# A Helical Minibinder Against an Insect Odorant-Binding Protein

The surface we are looking at belongs to an odorant-binding protein from Neoptera. It takes in a largely hydrophobic helix and loop near the N-terminus, along with neighboring helices where leucine and methionine lie among threonines, glutamines and lysines.

Here is the target: MNWKLLCWFTLGIFVDVESLTKQQLRNTAKTLRKSCMGKTQVAEDLIKDIEKGIFIEDRDVMCYMACIYQMTQVVKNNKLNYEASIKQVDLMYPAELKEGLKKSIEKCKDVAKKYKDICEASFWTTKCVYEDNPKDFIFA

And here is the starting binder, 75 residues long, which meets it with two helices: NGEDGDEDREFRRRILDELIDYVKMQALVIELKILDAIEQAKGNPEKRRELREALRIVSQIKKLKIRILRIIFLQ

Predicted structure:
Amino acid sequence: MNWKLLCWFTLGIFVDVESLTKQQLRNTAKTLRKSCMGKTQVAEDLIKDIEKGIFIEDRDVMCYMACIYQMTQVVKNNKLNYEASIKQVDLMYPAELKEGLKKSIEKCKDVAKKYKDICEASFWTTKCVYEDNPKDFIFA
Amino acid sequence: NGEDGDEDREFRRRILDELIDYVKMQALVIELKILDAIEQAKGNPEKRRELREALRIVSQIKKLKIRILRIIFLQ
């Protein structure tokens, strides 16, 4: 009984966190891009057109994508986590994008299992998600 | 009831991990909104200063919530 109240209190300060608008997603993507370019040293020319479906097979691109997933808290134990991805989409994405993106993530959830390396897993999972629903795809 | 105690402790740890993850994810969304607001306040240094303080406060609240959750669920 008291645990539910304490959990509610603990979560209550953030309870009414509204998701990001589409414009806010794009604006914060610039901050995430800058951070992960610095961490991975990837050249901007290699990652600037990911939203347009240009997935260059370069190790630095792959690790850049892994960095984005790490910063958005969908990586657990150095692996892409399906449940964390769904929760993050529910909290972060605007309502008009959530359902389509969650369907794409579900379709692509087993792609990461083919790879031990988080950079490769991130690259091929992201490409799969883009190809399933290119219109609604947003990435840093 | 050693085995029942261990199963109950393991169940509480799983719940704790889920709650901590949720707190971190909510804090991230709030932090991203504040970062966006800082960019929109370009040319207003007082507003940007207030927003950076808000960002610091969100980080502190996140840490406090996680500490409280650990106290509640680890024992």

Every structure and every change in binding that follows is computed by a model, not measured. Each variant is made from the best design so far, the current lead, and compared with it.

## The middle of helix 1 and its neighbors

We begin with Ala27 to Phe in binder helix 1, where the alanine rests against target Phe14. Predicted affinity is maintained, so the lead stays. The new ring finds no steady partner, which may be why it adds nothing.

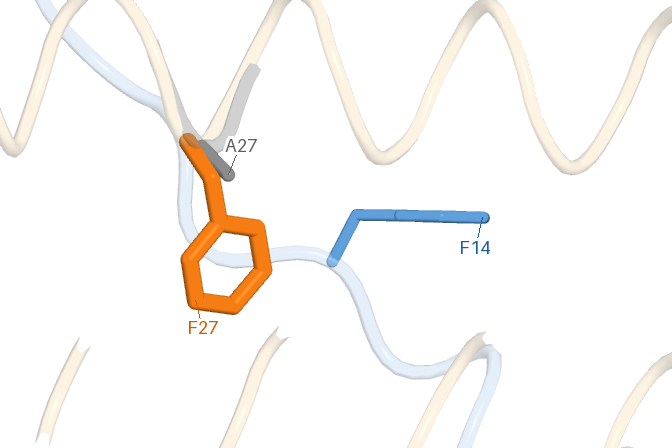
Ala27 to Phe beside target Phe14, with the old side chain gray, the new one orange and the target blue. Throughout, dashed lines are the polar contacts of just the one model drawn; the text goes by what most predictions agree on, which may be fewer bonds.

Next come Asp8 to Glu and Leu28 to Phe, both in helix 1. Asp8 has no steady target contact, while Leu28 touches target Thr72. The short version: likely no change in predicted binding, and neither is kept. Glu8 stays unengaged, and Phe28 adds target Met71 to no evident benefit.

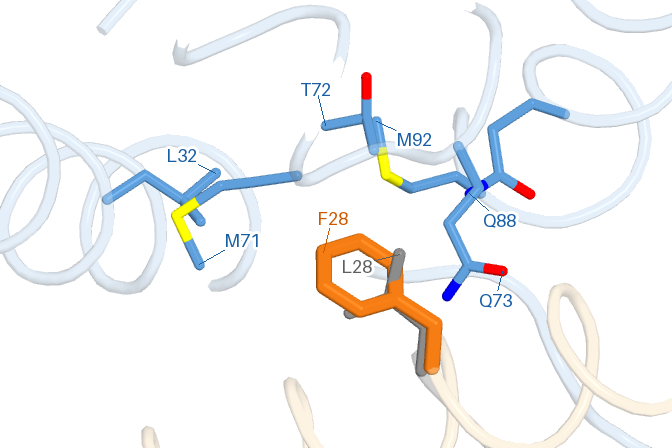
Leu28 to Phe near target Met71, Thr72 and Gln73.

Now take Met25 to Ile with, in helix 2, Leu69 to Phe. Met25 lies against target Ala84, Lys87, Gln88 and Leu91 and makes a backbone hydrogen bond to Gln73; Leu69 grazes target Thr10. The computed verdict is beneficial, and this becomes the current lead. Ile25 gives up Ala84 and the hydrogen bond but packs against the rest, while Phe69 reaches target Leu11. Better hydrophobic fit at either site could be responsible.

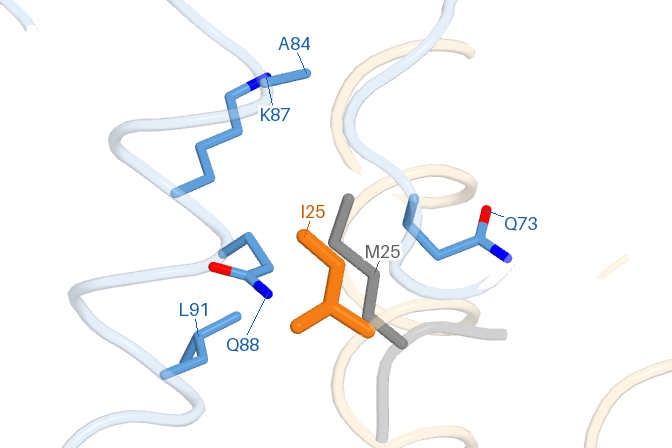
Met25 to Ile among target Gln73, Ala84, Lys87, Gln88 and Leu91.

Leu28 to Phe returns, paired with Lys62 to Val in helix 2. The leucine touches target Thr72, and the lysine brushes target Phe14. This binder is predicted to bind far less avidly than the current lead, and is dropped. The model cannot place it confidently, so we have no contacts to explain why.

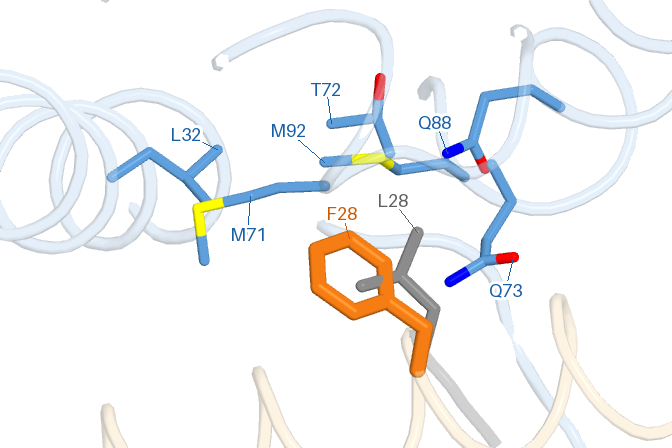
Leu28 to Phe with target Met71, Thr72, Gln73 and Met92.

Consider Val29 to Tyr with Lys65 to Thr. Val29 nestles among target Val17, Leu20 and Met92; Lys65, in helix 2, lies along target Thr10 and Phe14 and hydrogen-bonds to the Thr10 backbone. By the model's reckoning this is a much weaker binder, so the lead stands. No reliable arrangement emerges. Tyrosine may crowd the valine's site, or threonine may fall short of that backbone.

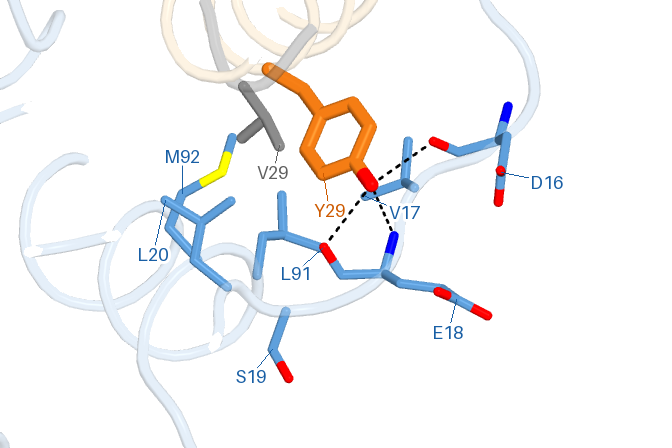
Val29 to Tyr near target Val17, Leu20 and Met92.

## Toward the ends of helix 1

Binder Leu35, which touches target Thr31, now changes to Ile. Of the two, the current lead and this variant, neither is the better predicted binder, and leucine stays. Isoleucine meets the same threonine, as we might expect of a similar side chain.

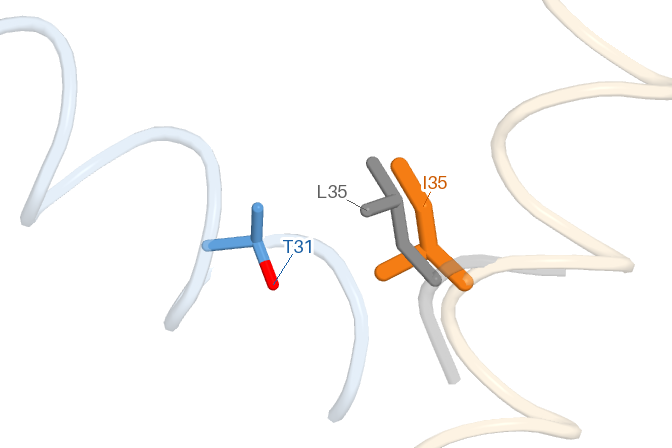
Leu35 to Ile beside target Thr31.

Ile15 to Val trims a binder residue with no lasting target contact. Computed affinity is maintained, and the lead is unchanged. Valine makes no contact either, so the missing methyl group probably matters little.

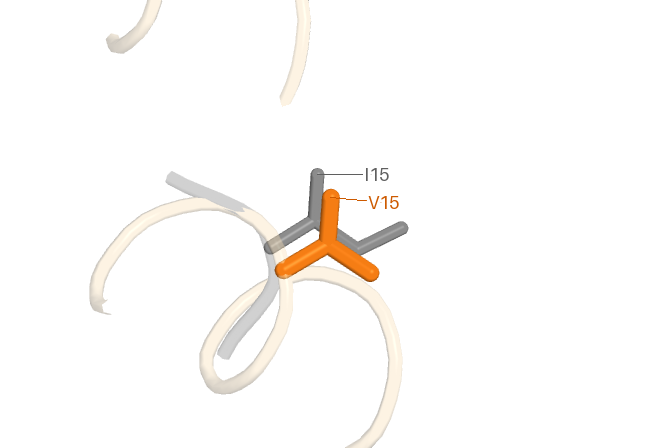
Ile15 to Val, with no target residue close enough to draw.

Then we have Leu32 to Thr with Val58 to Leu. Binder Leu32 sits among target Leu20, Thr28, Leu32 and Met92; Val58, in helix 2, touches target Phe14. In short, the prediction is much worse binding, and both are discarded. The model finds no trustworthy placement. A small polar residue may underfill the leucine's site, though crowding at position 58 is also possible.

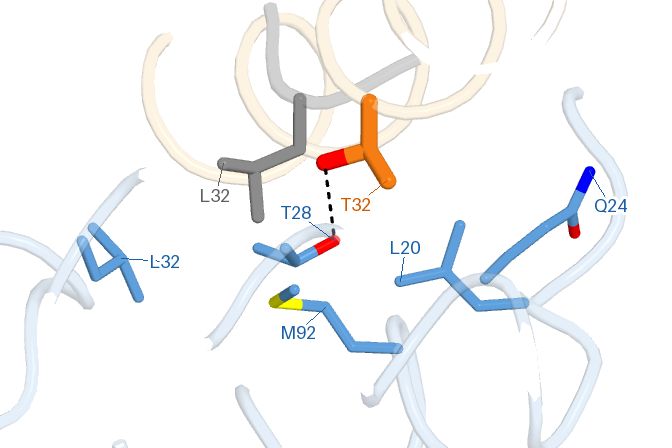
Binder Leu32 to Thr among target Leu20, Thr28, Leu32 and Met92.

## Around target Lys87 and Phe14

Tyr22 to Thr replaces a helix 1 ring that leans on target Leu91. The model's verdict: beneficial, and we carry it forward. Threonine hydrogen-bonds to target Lys87, and binder Glu18 gains a backbone hydrogen bond to that lysine, although binder Asp21 loses its salt bridge there. A short hydroxyl side chain seems to suit this polar spot.

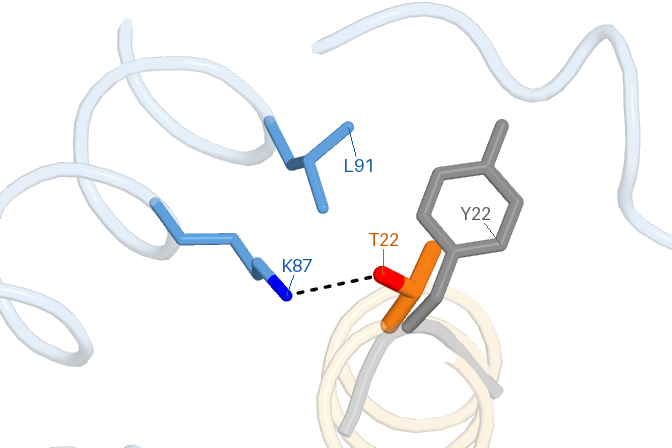
Tyr22 to Thr with target Lys87 and Leu91.

Now we combine Ala27 to Val and Leu28 to Phe, at residues touching target Phe14 and Thr72 respectively. The binder is expected to bind far less avidly than the current lead, which stays. Phe28 spreads over target Met71, Thr72, Gln73 and Met92, but binder positions 23, 27 and 58 all lose Phe14. The added bulk may shift the binder off that ring; we cannot say which mutation is responsible.

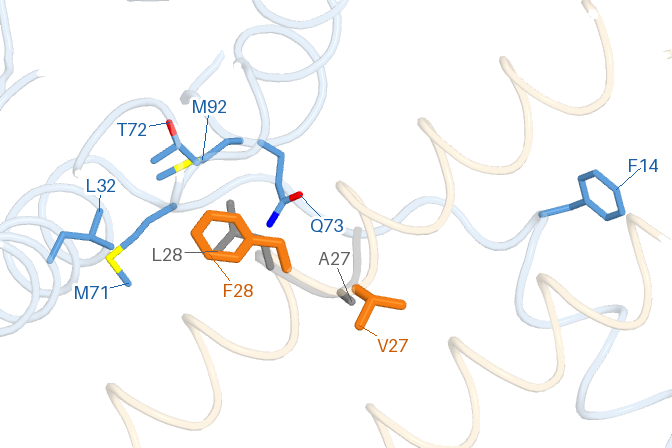
Ala27 to Val and Leu28 to Phe near target Phe14, Met71, Thr72 and Met92.

Glu18 to Ser alters a helix 1 residue holding target Lys87 by a salt bridge and a backbone hydrogen bond. The model reckons this a stronger binder, and it takes the lead. Serine keeps the backbone bond and trades the salt bridge for a hydrogen bond. Perhaps a short side chain costs less to hold still than a flexible glutamate.

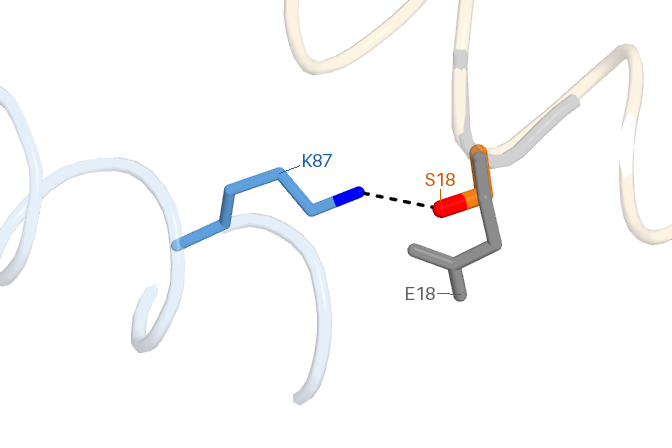
Glu18 to Ser beside target Lys87.

With Ser18 in place, we try Thr22 to Tyr, replacing the threonine bonded to target Lys87. Of the two, the better predicted binder is the current lead, by a wide margin. Tyrosine regains target Leu91, but threonine's hydrogen bond goes, as does Ser18's backbone bond. This suggests that the two positions work together.

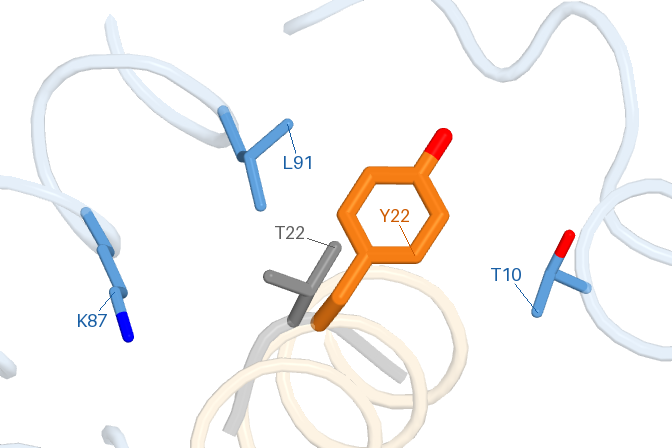
Thr22 to Tyr with target Lys87 and Leu91.

Next are Gln26 to Lys in helix 1 and Lys65 to Leu. Both original residues touch target Phe14, and Lys65 also packs against target Thr10 and Leu11 and hydrogen-bonds to the backbone of Leu11 and Ile13. Predicted affinity decreases sharply, so neither is kept. Lys26 bonds to the Phe14 backbone and reaches target Leu91, while Leu65 keeps some packing but no hydrogen bonds. Losing lysine's amino group is a plausible cause, though it is not tested alone.

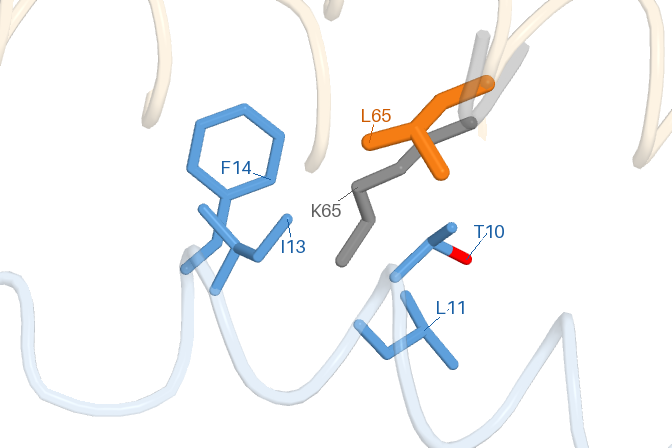
Lys65 to Leu near target Thr10, Leu11, Ile13 and Phe14.

Lys62 to Phe puts a ring where the binder only skims target Phe14. The short version from the model: likely worse binding, so lysine stays. Phe62 finds no steady partner, and binder Ala27 and Val58 lose Phe14, hinting that the ring disturbs nearby packing.

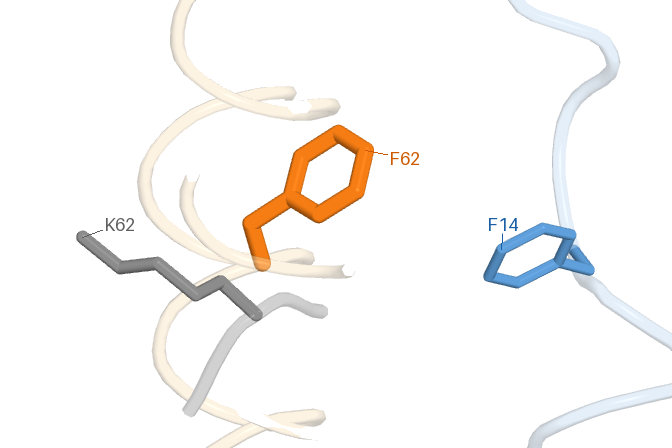
Lys62 to Phe near target Phe14.

Thr22 to Asn swaps the hydroxyl bonded to target Lys87 for an amide. The computed verdict is detrimental, and threonine remains. Asparagine hardly reaches target Lys87 or Leu91, so polarity alone seems insufficient without threonine's geometry.

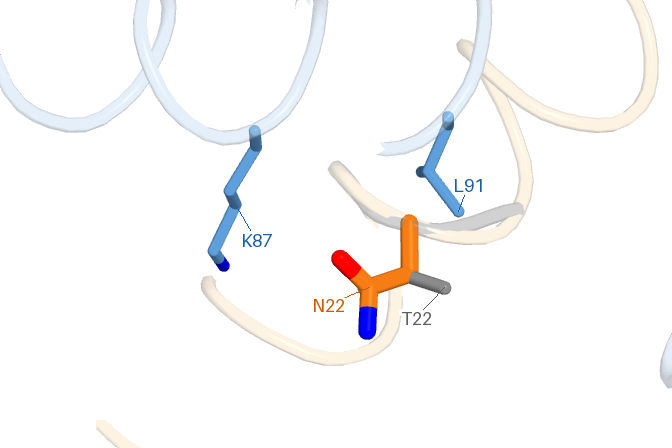
Thr22 to Asn with target Lys87 and Leu91.

## Along target Asn27 to Thr31

Here Leu35 to Ile comes with Glu39 to Met, both in helix 1. Leu35 now only grazes target Thr31, and Glu39 has no steady partner. This binder is predicted to bind more avidly than the current lead, and replaces it. Ile35 packs against target Thr28 and Thr31, and Met39 against target Asn27, plausibly extending the buried surface. Ile35 alone made no difference in an earlier lead, but Met39 is never isolated, so the credit belongs to the pair.

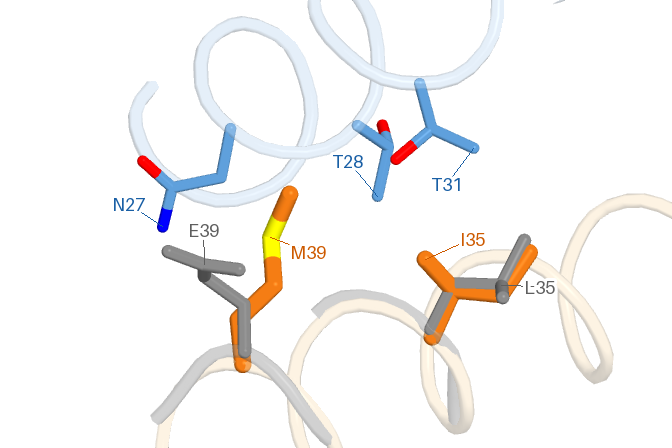
Leu35 to Ile and Glu39 to Met with target Asn27, Thr28 and Thr31.

## The whole interface

That variant is the best overall, with a confidently modelled interface and far better predicted binding than the start. It carries Glu18 to Ser, Tyr22 to Thr, Met25 to Ile, Leu35 to Ile, Glu39 to Met and Leu69 to Phe.

Its sequence is: NGEDGDEDREFRRRILDSLIDTVKIQALVIELKIIDAIMQAKGNPEKRRELREALRIVSQIKKLKIRIFRIIFLQ

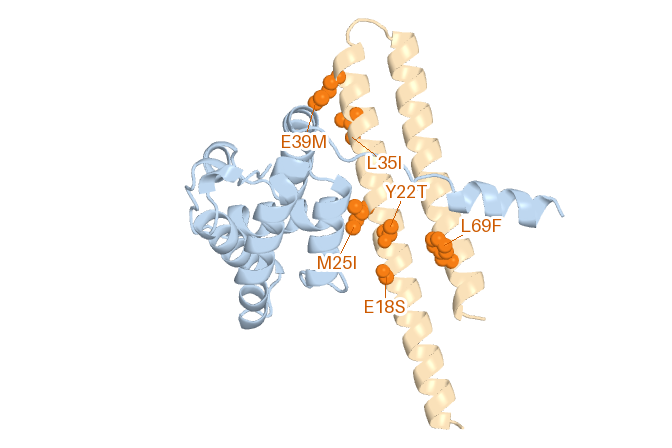
The final complex, target pale blue and binder pale orange, with side chains that differ from the start as orange spheres.

So what does this target want? Most clearly, the predictions favor short hydroxyl side chains at binder positions 18 and 22, hydrogen-bonded to target Lys87. Along helix 1 they favor an aliphatic strip: Ile25 against target Leu91, Val29 and Leu32 against target Leu20 and Met92, and Ile35 with Met39 beyond. Target Phe14 is enclosed by binder Val23, Gln26, Ala27, Ile30, Val58 and Ile61. Beside it, the favored design offers Lys65 to the target's backbone and Phe69 to target Leu11.

The predictions argue against tyrosine or asparagine at binder position 22 and phenylalanine at 62. More tentatively, since the mutations came in pairs, they discourage enlarging Val29, putting threonine at 32, replacing Lys65, or adding bulk at 27 and 28 together. Above all, judge a larger side chain by the contacts its neighbors lose as well as by those it gains.